Side-chain substitutions in a nanobody against a bacterial plasmid stabilization protein

The starting design is a nanobody that sits across helices and a strand of its target, a bacterial plasmid stabilization protein. Its CDR2 loop covers a largely hydrophobic patch and hydrogen-bonds to a glutamate there, while CDR1, CDR3 and the framework reach the strand.

Target sequence: MKSVPIMAYRVDLTERAARDLTRLYQTINAADSTLARAWFNGLETVILSLDEHPARGAAVPEDDTLRQLLHGRKGHRYRIIYAIDETNRVVTVLHIRHGSRDAFMPDEPA

Starting nanobody: EVQLVESGGGVVQPGGSLRLSCVASRIISGISLMAWYRQTPGNQRDWLATIFMSGATNYADSVKGRFTVSRDNAKNTVYLQMNSLRPEDTALYYCRDYATGYWGQGTLVTVSS

The predicted pose of the binder on its target:
Amino acid sequence: MKSVPIMAYRVDLTERAARDLTRLYQTINAADSTLARAWFNGLETVILSLDEHPARGAAVPEDDTLRQLLHGRKGHRYRIIYAIDETNRVVTVLHIRHGSRDAFMPDEPA
Amino acid sequence: EVQLVESGGGVVQPGGSLRLSCVASRIISGISLMAWYRQTPGNQRDWLATIFMSGATNYADSVKGRFTVSRDNAKNTVYLQMNSLRPEDTALYYCRDYATGYWGQGTLVTVSS
């Protein structure tokens, strides 16, 4: 009897998104602040959760081919901006941006 | 200045185990977002596993349950524990630092009887 494998999405990041994460870690002093580190670990948990049901994120207002999830509270909210490749089952995180920044330009080069 | 050095590759029989190491000299507080890949001749590098700064991990389906990635921030080292090795796991294994895009030089794993 054949079984269908459960195929989670691969969660990948661009170099830009990885740099955004590293910069954020440093900016909030997560190395030395227990609260900042817990907040940051929550952000990474949300990113990894994209391996299931990635279409749950809202369309990015600036580019409706992209999706986003939000992490954080009012005033300190960050956008996890990502693309879904349904054919290859890959979610690619493109940017981690503060929610109050200027409009994101779609498909910025990595 | 910044280097990624993989080690621990070798020849092992099917069903055997190996532990690979990736040492990074760049990050004082430990390695950031790191991944393991492997490559066979004539093919692109295949992603195997990612380990995040929190220690959270994800794996390619082909290695899930057999391979485990871990990190030791005090040593700036990421590990890949490979169990239940198969001949198709024969490859050159690389670590990658996502923030810099740097790759290591690779360490060869050969699984043969």

Numbering is sequential along each chain, with no antibody scheme. Nothing here is measured: structures and outcomes alike are computed predictions.

The binder's Phe52 rests against target Leu13, Glu44, Ile47 and Leu48, and its Asn58 also meets Leu48. True or false: p.Phe52Leu with p.Asn58Lys would cost the starting design some binding? True, much predicted binding is lost. The variant cannot be placed reliably, and the loss cannot be assigned to either substitution.

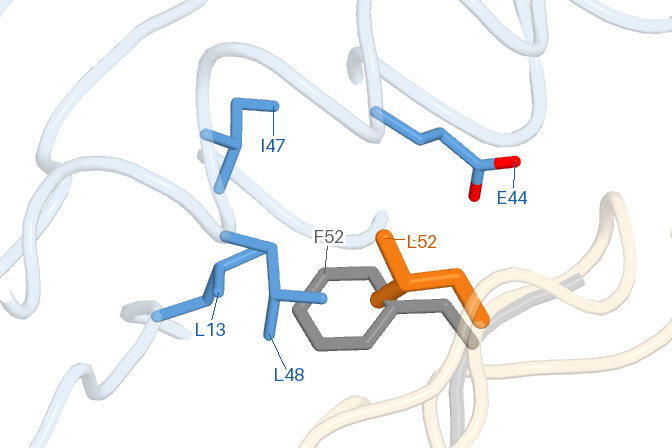
Binder p.Phe52Leu, old side chain gray and new orange, with target Leu13, Glu44, Ile47 and Leu48 in blue. Dashes in these pictures mark polar contacts in a single prediction; the text goes by what most predictions agree on, which may be fewer bonds.

What does p.Phe52Ala, removing that same ring, do to affinity? It lowers predicted affinity sharply. The binder sits differently, with Ala52 touching only target Leu48, so the ring probably helps set its orientation.

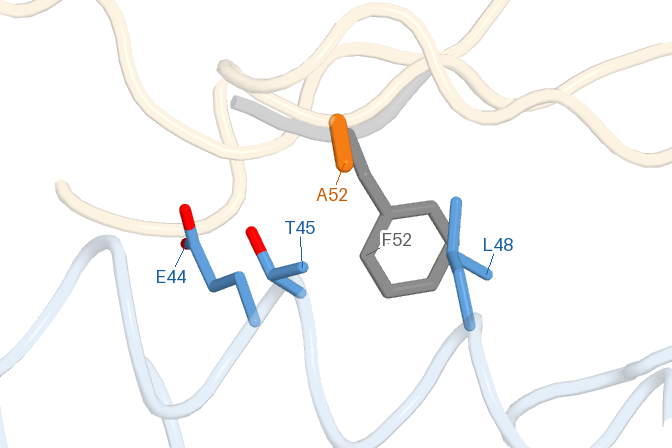
Binder p.Phe52Ala near target Glu44, Thr45 and Leu48, with the old binder laid onto the new pose.

Does p.Phe52Leu alone, in that hydrophobic patch, hold the target more firmly than the starting design does? No, less firmly in the prediction. Leucine keeps target Glu44 and Leu48 but misses Leu13 and Ile47, suggesting that reach matters as well as hydrophobicity.

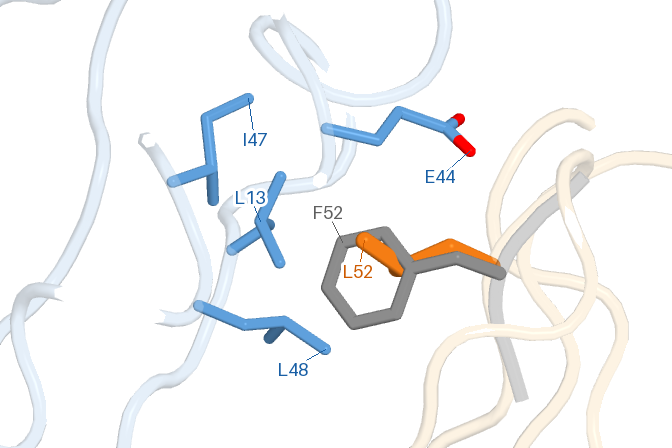
Binder p.Phe52Leu with target Leu13, Glu44, Ile47 and Leu48.

The binder's Ser54 touches target Asn41 and hydrogen-bonds to Glu44 through both backbone and side chain, while its Ala99 grazes target Ala18 and Arg19. Would p.Ser54Phe with p.Ala99Phe make binding weaker or stronger? Far weaker, the prediction says. No dependable arrangement emerges; the lost hydroxyl or either bulky ring could be responsible.

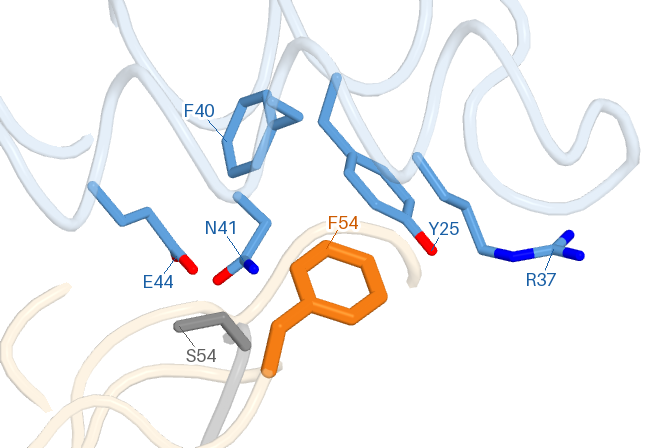
Binder p.Ser54Phe with target Tyr25, Arg37, Phe40, Asn41 and Glu44.

Ser32 in CDR1 brushes target Thr22, and Tyr98 in CDR3 hydrogen-bonds to target Asp12 and leans on Leu13. How would binding shift with p.Ser32Asp and p.Tyr98Glu? It is predicted to weaken greatly. Placement becomes uncertain. Added negative charge near target Asp12 may repel, though neither substitution is tested alone.

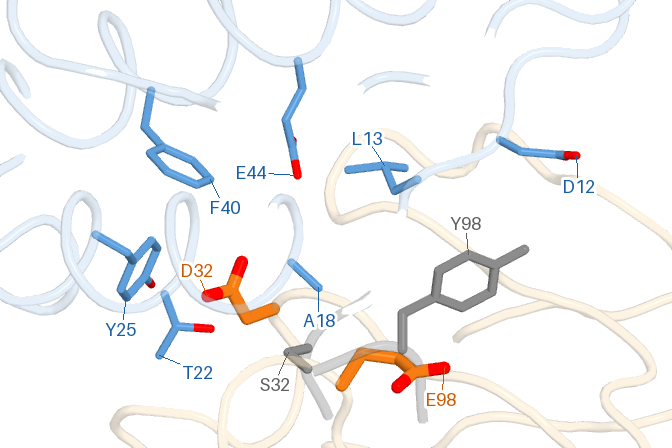
Binder p.Tyr98Glu and p.Ser32Asp with target residues including Asp12, Leu13 and Thr22.

The binder's Asn58 lies against target Leu48, and its Gly101 skims target Glu15. Should we expect p.Asn58Val with p.Gly101His to boost binding? No, expect a steep decline. The modelled complex is too uncertain for its contacts to explain why.

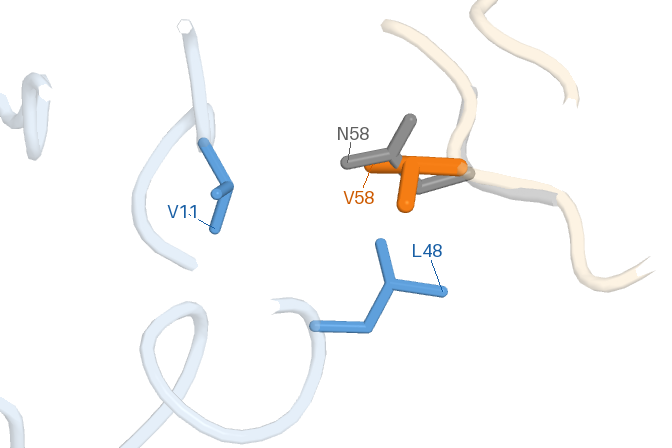
Binder p.Asn58Val near target Val11 and Leu48, with the variant laid onto the earlier pose.

True or false: p.Gly101Ala alone, at that glancing contact with target Glu15, would cost binding? True, the computed loss is large. The light touch remains, but binder Phe52 loses target Leu13 and binder Met53 loses target Phe40. Glycine may permit a CDR3 shape that seats the rest of the interface.

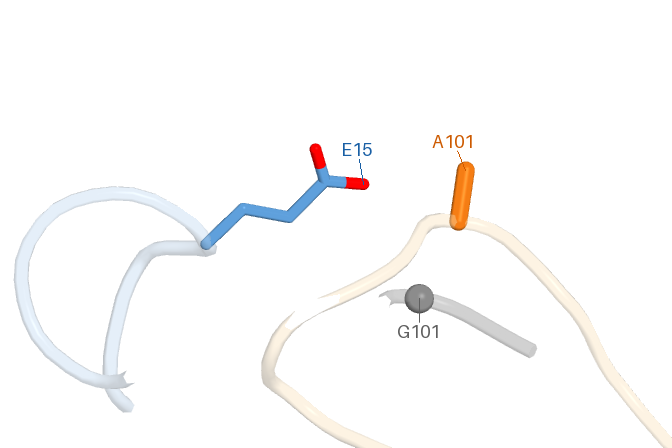
Binder p.Gly101Ala beside target Glu15.

Thr100 in CDR3 also only just reaches target Glu15. What does p.Thr100Tyr do to affinity? It raises predicted affinity, and this design becomes the current lead. The tyrosine merely brushes target Thr22, so the benefit is probably indirect: binder Arg96 gains a salt bridge to target Glu15, and binder Ala99 settles against target Ala18 and Arg19. Framework Tyr37 loses its hydrogen bond to target Arg10.

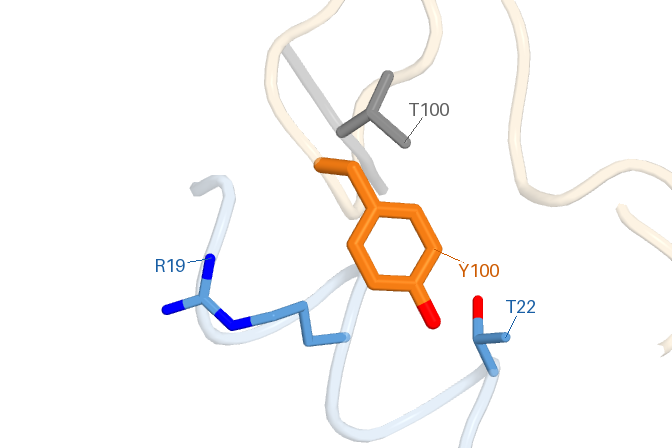
Binder p.Thr100Tyr with target Arg19 and Thr22.

Does p.Asn58Gly, removing the side chain beside target Leu48, hold the target more firmly than the current lead does? No, far less firmly as modelled. No reliable placement is found. Asparagine may supply a needed contact, or glycine may loosen the backbone.

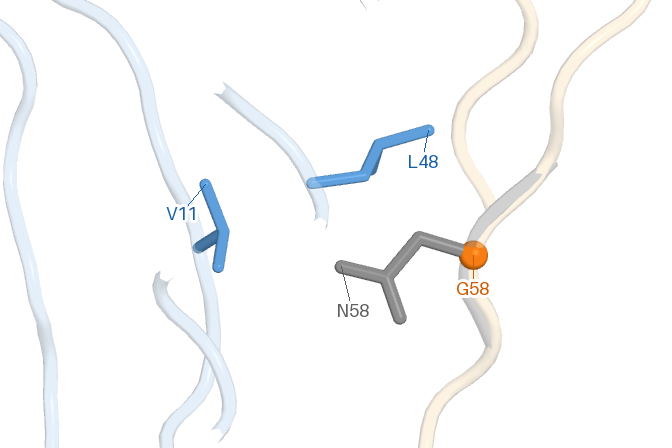
Binder p.Asn58Gly near target Val11 and Leu48, with the variant laid onto the earlier pose.

The binder's Tyr98 still meets target Asp12 and Leu13, and its Tyr100 grazes target Thr22. Would p.Tyr98Arg with p.Tyr100Gln make binding weaker or stronger? Stronger, by prediction, and both are carried forward. Arg98 forms a salt bridge with target Asp12 and a hydrogen bond to the Leu13 backbone, while Gln100 has no lasting contact. Binder Leu33 loses target Leu13, and binder Ala99 loses a backbone hydrogen bond to target Arg19. Charge pairing plausibly helps, but neither substitution can be credited alone.

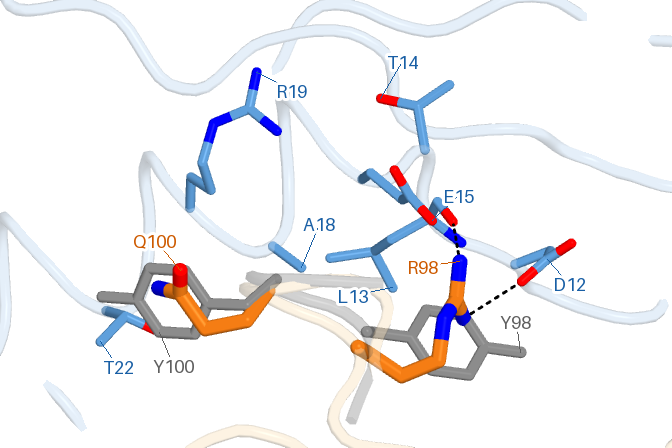
Binder p.Tyr98Arg and p.Tyr100Gln with target residues including Asp12, Leu13 and Thr22.

How would binding shift with p.Ser54Arg, replacing the serine that touches target Asn41 and hydrogen-bonds to Glu44? It is expected to weaken severely. The binder has no clear position. Although arginine could pair with glutamate, this spot seems to need a small hydrogen-bond donor.

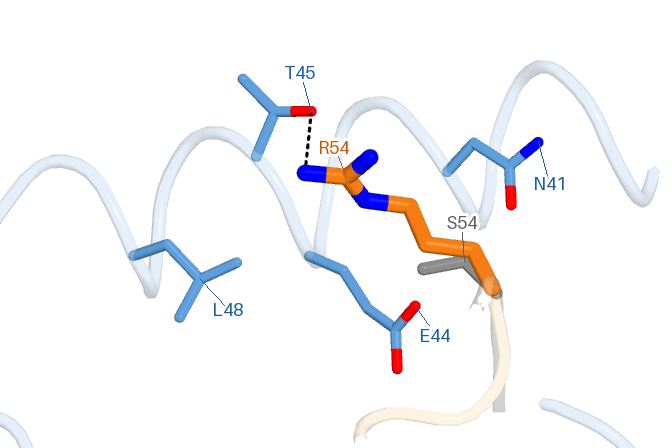
Binder p.Ser54Arg with target Asn41, Glu44, Thr45 and Leu48.

In the current lead, Phe52 contacts target Leu13, Leu21, Glu44 and Leu48. Should we expect p.Phe52Leu to boost binding here? No, expect a large decline. Leucine misses target Leu13 and Leu21, again apparently too short. Binder Leu33 picks up target Ala18, while binder Ser32 leaves target Thr22.

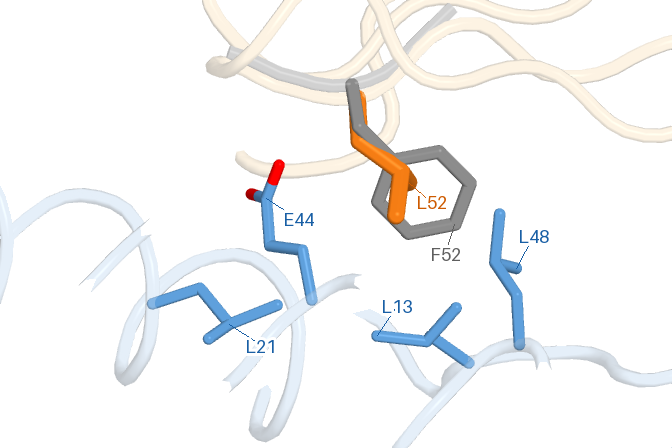
Binder p.Phe52Leu with target Leu13, Leu21, Glu44 and Leu48.

The binder's Ala99 now rests on target Arg19 and Thr22. True or false: p.Ala99Val would cost binding? True, predicted binding falls. Valine meets target Ala18 and Arg19, and binder Ser32 loses target Thr22; the branched side chain may nudge the binder off this helix.

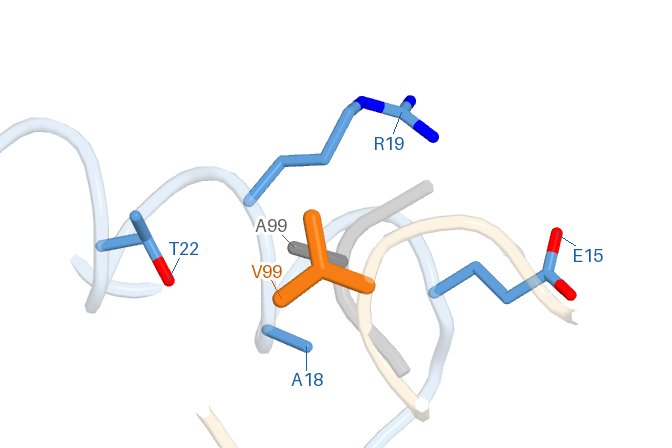
Binder p.Ala99Val with target Glu15, Ala18, Arg19 and Thr22.

Met53 in CDR2 nestles among target Leu21, Tyr25 and Phe40, with its backbone hydrogen-bonded to Glu44. What does p.Met53Ile do to affinity? It raises computed affinity, and the substitution joins the current lead. Isoleucine keeps all these contacts except Leu21, and binder Ser29 gains a hydrogen bond to target Gln26. A less flexible hydrophobic side chain may sit more steadily against the aromatic rings.

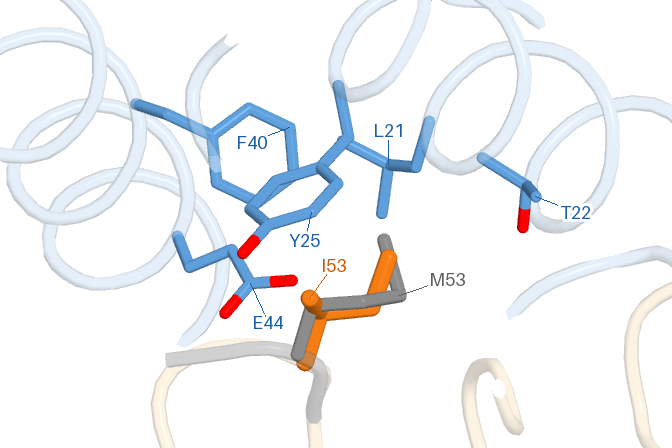
Binder p.Met53Ile with target Leu21, Thr22, Tyr25, Phe40 and Glu44.

Does p.Ile53Val, shortening the side chain against target Tyr25 and Phe40, leave the target bound more firmly? No, much less firmly in the prediction. Valine keeps the same partners, including the backbone bond to target Glu44, so the contacts do not explain the loss.

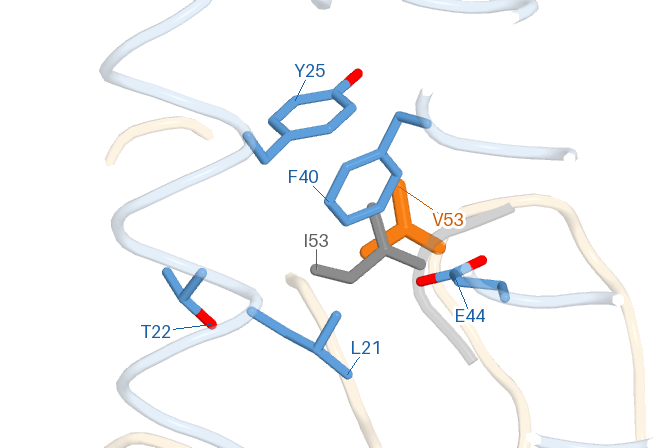
Binder p.Ile53Val with target Leu21, Thr22, Tyr25, Phe40 and Glu44.

Arg96 in CDR3 makes a salt bridge with target Glu15. Would p.Arg96Tyr make binding weaker or stronger? Weaker, as modelled. Tyrosine finds no consistent partner, and the missing charge pair is the likely cause.

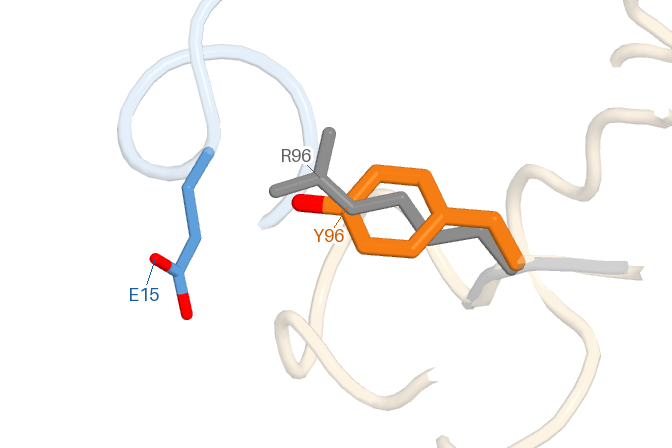
Binder p.Arg96Tyr beside target Glu15.

Leu33 in CDR1 lies against target Leu13 and Leu21. How would binding shift with p.Leu33Ala? It is predicted to weaken drastically. The complex becomes uncertain, perhaps because alanine leaves a hollow in the hydrophobic interface.

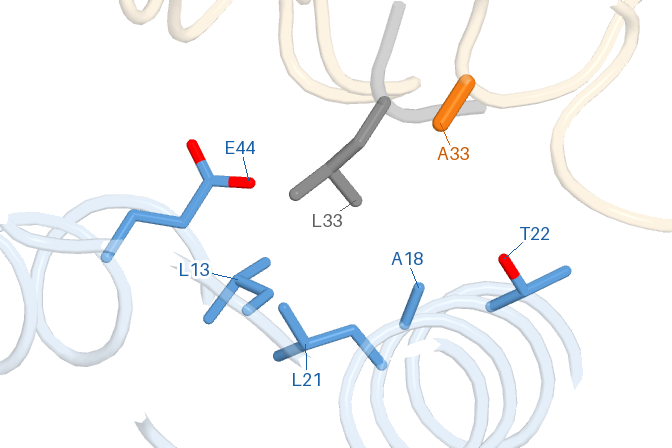
Binder p.Leu33Ala with target Leu13, Ala18, Leu21, Thr22 and Glu44.

In the current lead, Ala99 contacts target Ala18 and Arg19. Should we expect p.Ala99Pro to boost binding? No, expect a steep decline. Proline holds no steady contact and the binder shifts, its Ser32 losing target Thr22 and its Leu33 losing target Leu21. The rigid ring probably distorts CDR3.

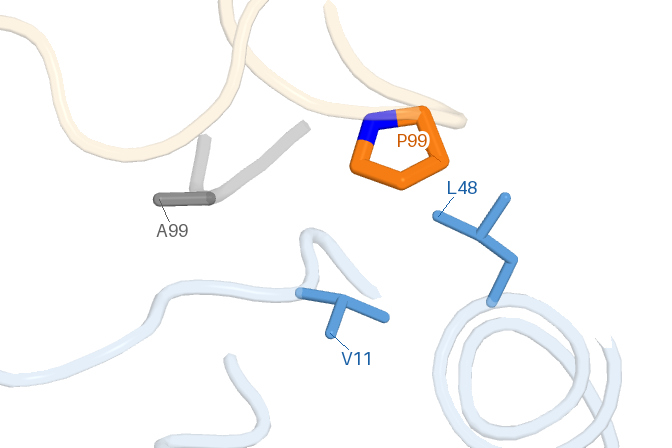
Binder p.Ala99Pro with target Val11 and Leu48, the old binder laid onto the new pose.

The binder's Phe52 now meets target Leu13, Glu44 and Leu48. True or false: p.Phe52Tyr would cost binding? True, the predicted loss is large. Tyrosine keeps those neighbors, though binder Ser29 loses its hydrogen bond to target Gln26. The local contacts offer no explanation, but burying a hydroxyl may be costly.

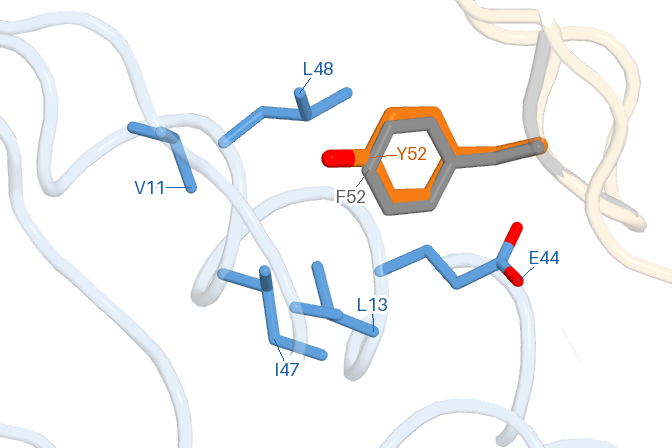
Binder p.Phe52Tyr with target Val11, Leu13, Glu44, Ile47 and Leu48.

The best design overall differs from the start by p.Met53Ile, p.Tyr98Arg and p.Thr100Gln. It is predicted to bind far better, with a confidently modelled interface.

Final nanobody: EVQLVESGGGVVQPGGSLRLSCVASRIISGISLMAWYRQTPGNQRDWLATIFISGATNYADSVKGRFTVSRDNAKNTVYLQMNSLRPEDTALYYCRDRAQGYWGQGTLVTVSS

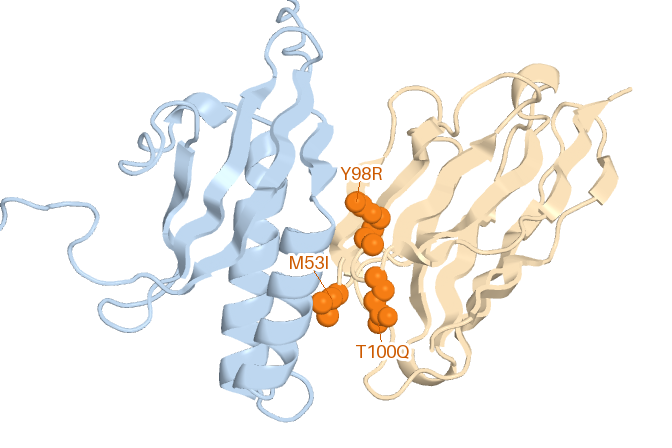
The final complex, target pale blue and binder pale orange, with side chains that differ from the start as orange spheres.

Against this target, the predictions favor a closely fitted hydrophobic center: binder Phe52 against target Leu13 and Leu48, binder Leu33 against target Leu13 and Leu21, and binder Ile53 against target Tyr25 and Phe40. Beside it they favor compact polar residues, with binder Ser54 hydrogen-bonding to target Glu44 and binder Asn58 to the backbone of target Val11.

In CDR3, they favor arginines at 96 and 98 facing target Glu15 and Asp12, although Arg98 is tested only together with Gln100. Binder Ala99 and Gly101 are best kept small, while position 100 accepts different side chains with little direct contact. The predictions argue against shrinking binder positions 33, 52 or 58, and against tyrosine at 52, valine at 53, bulk at 54 and proline at 99.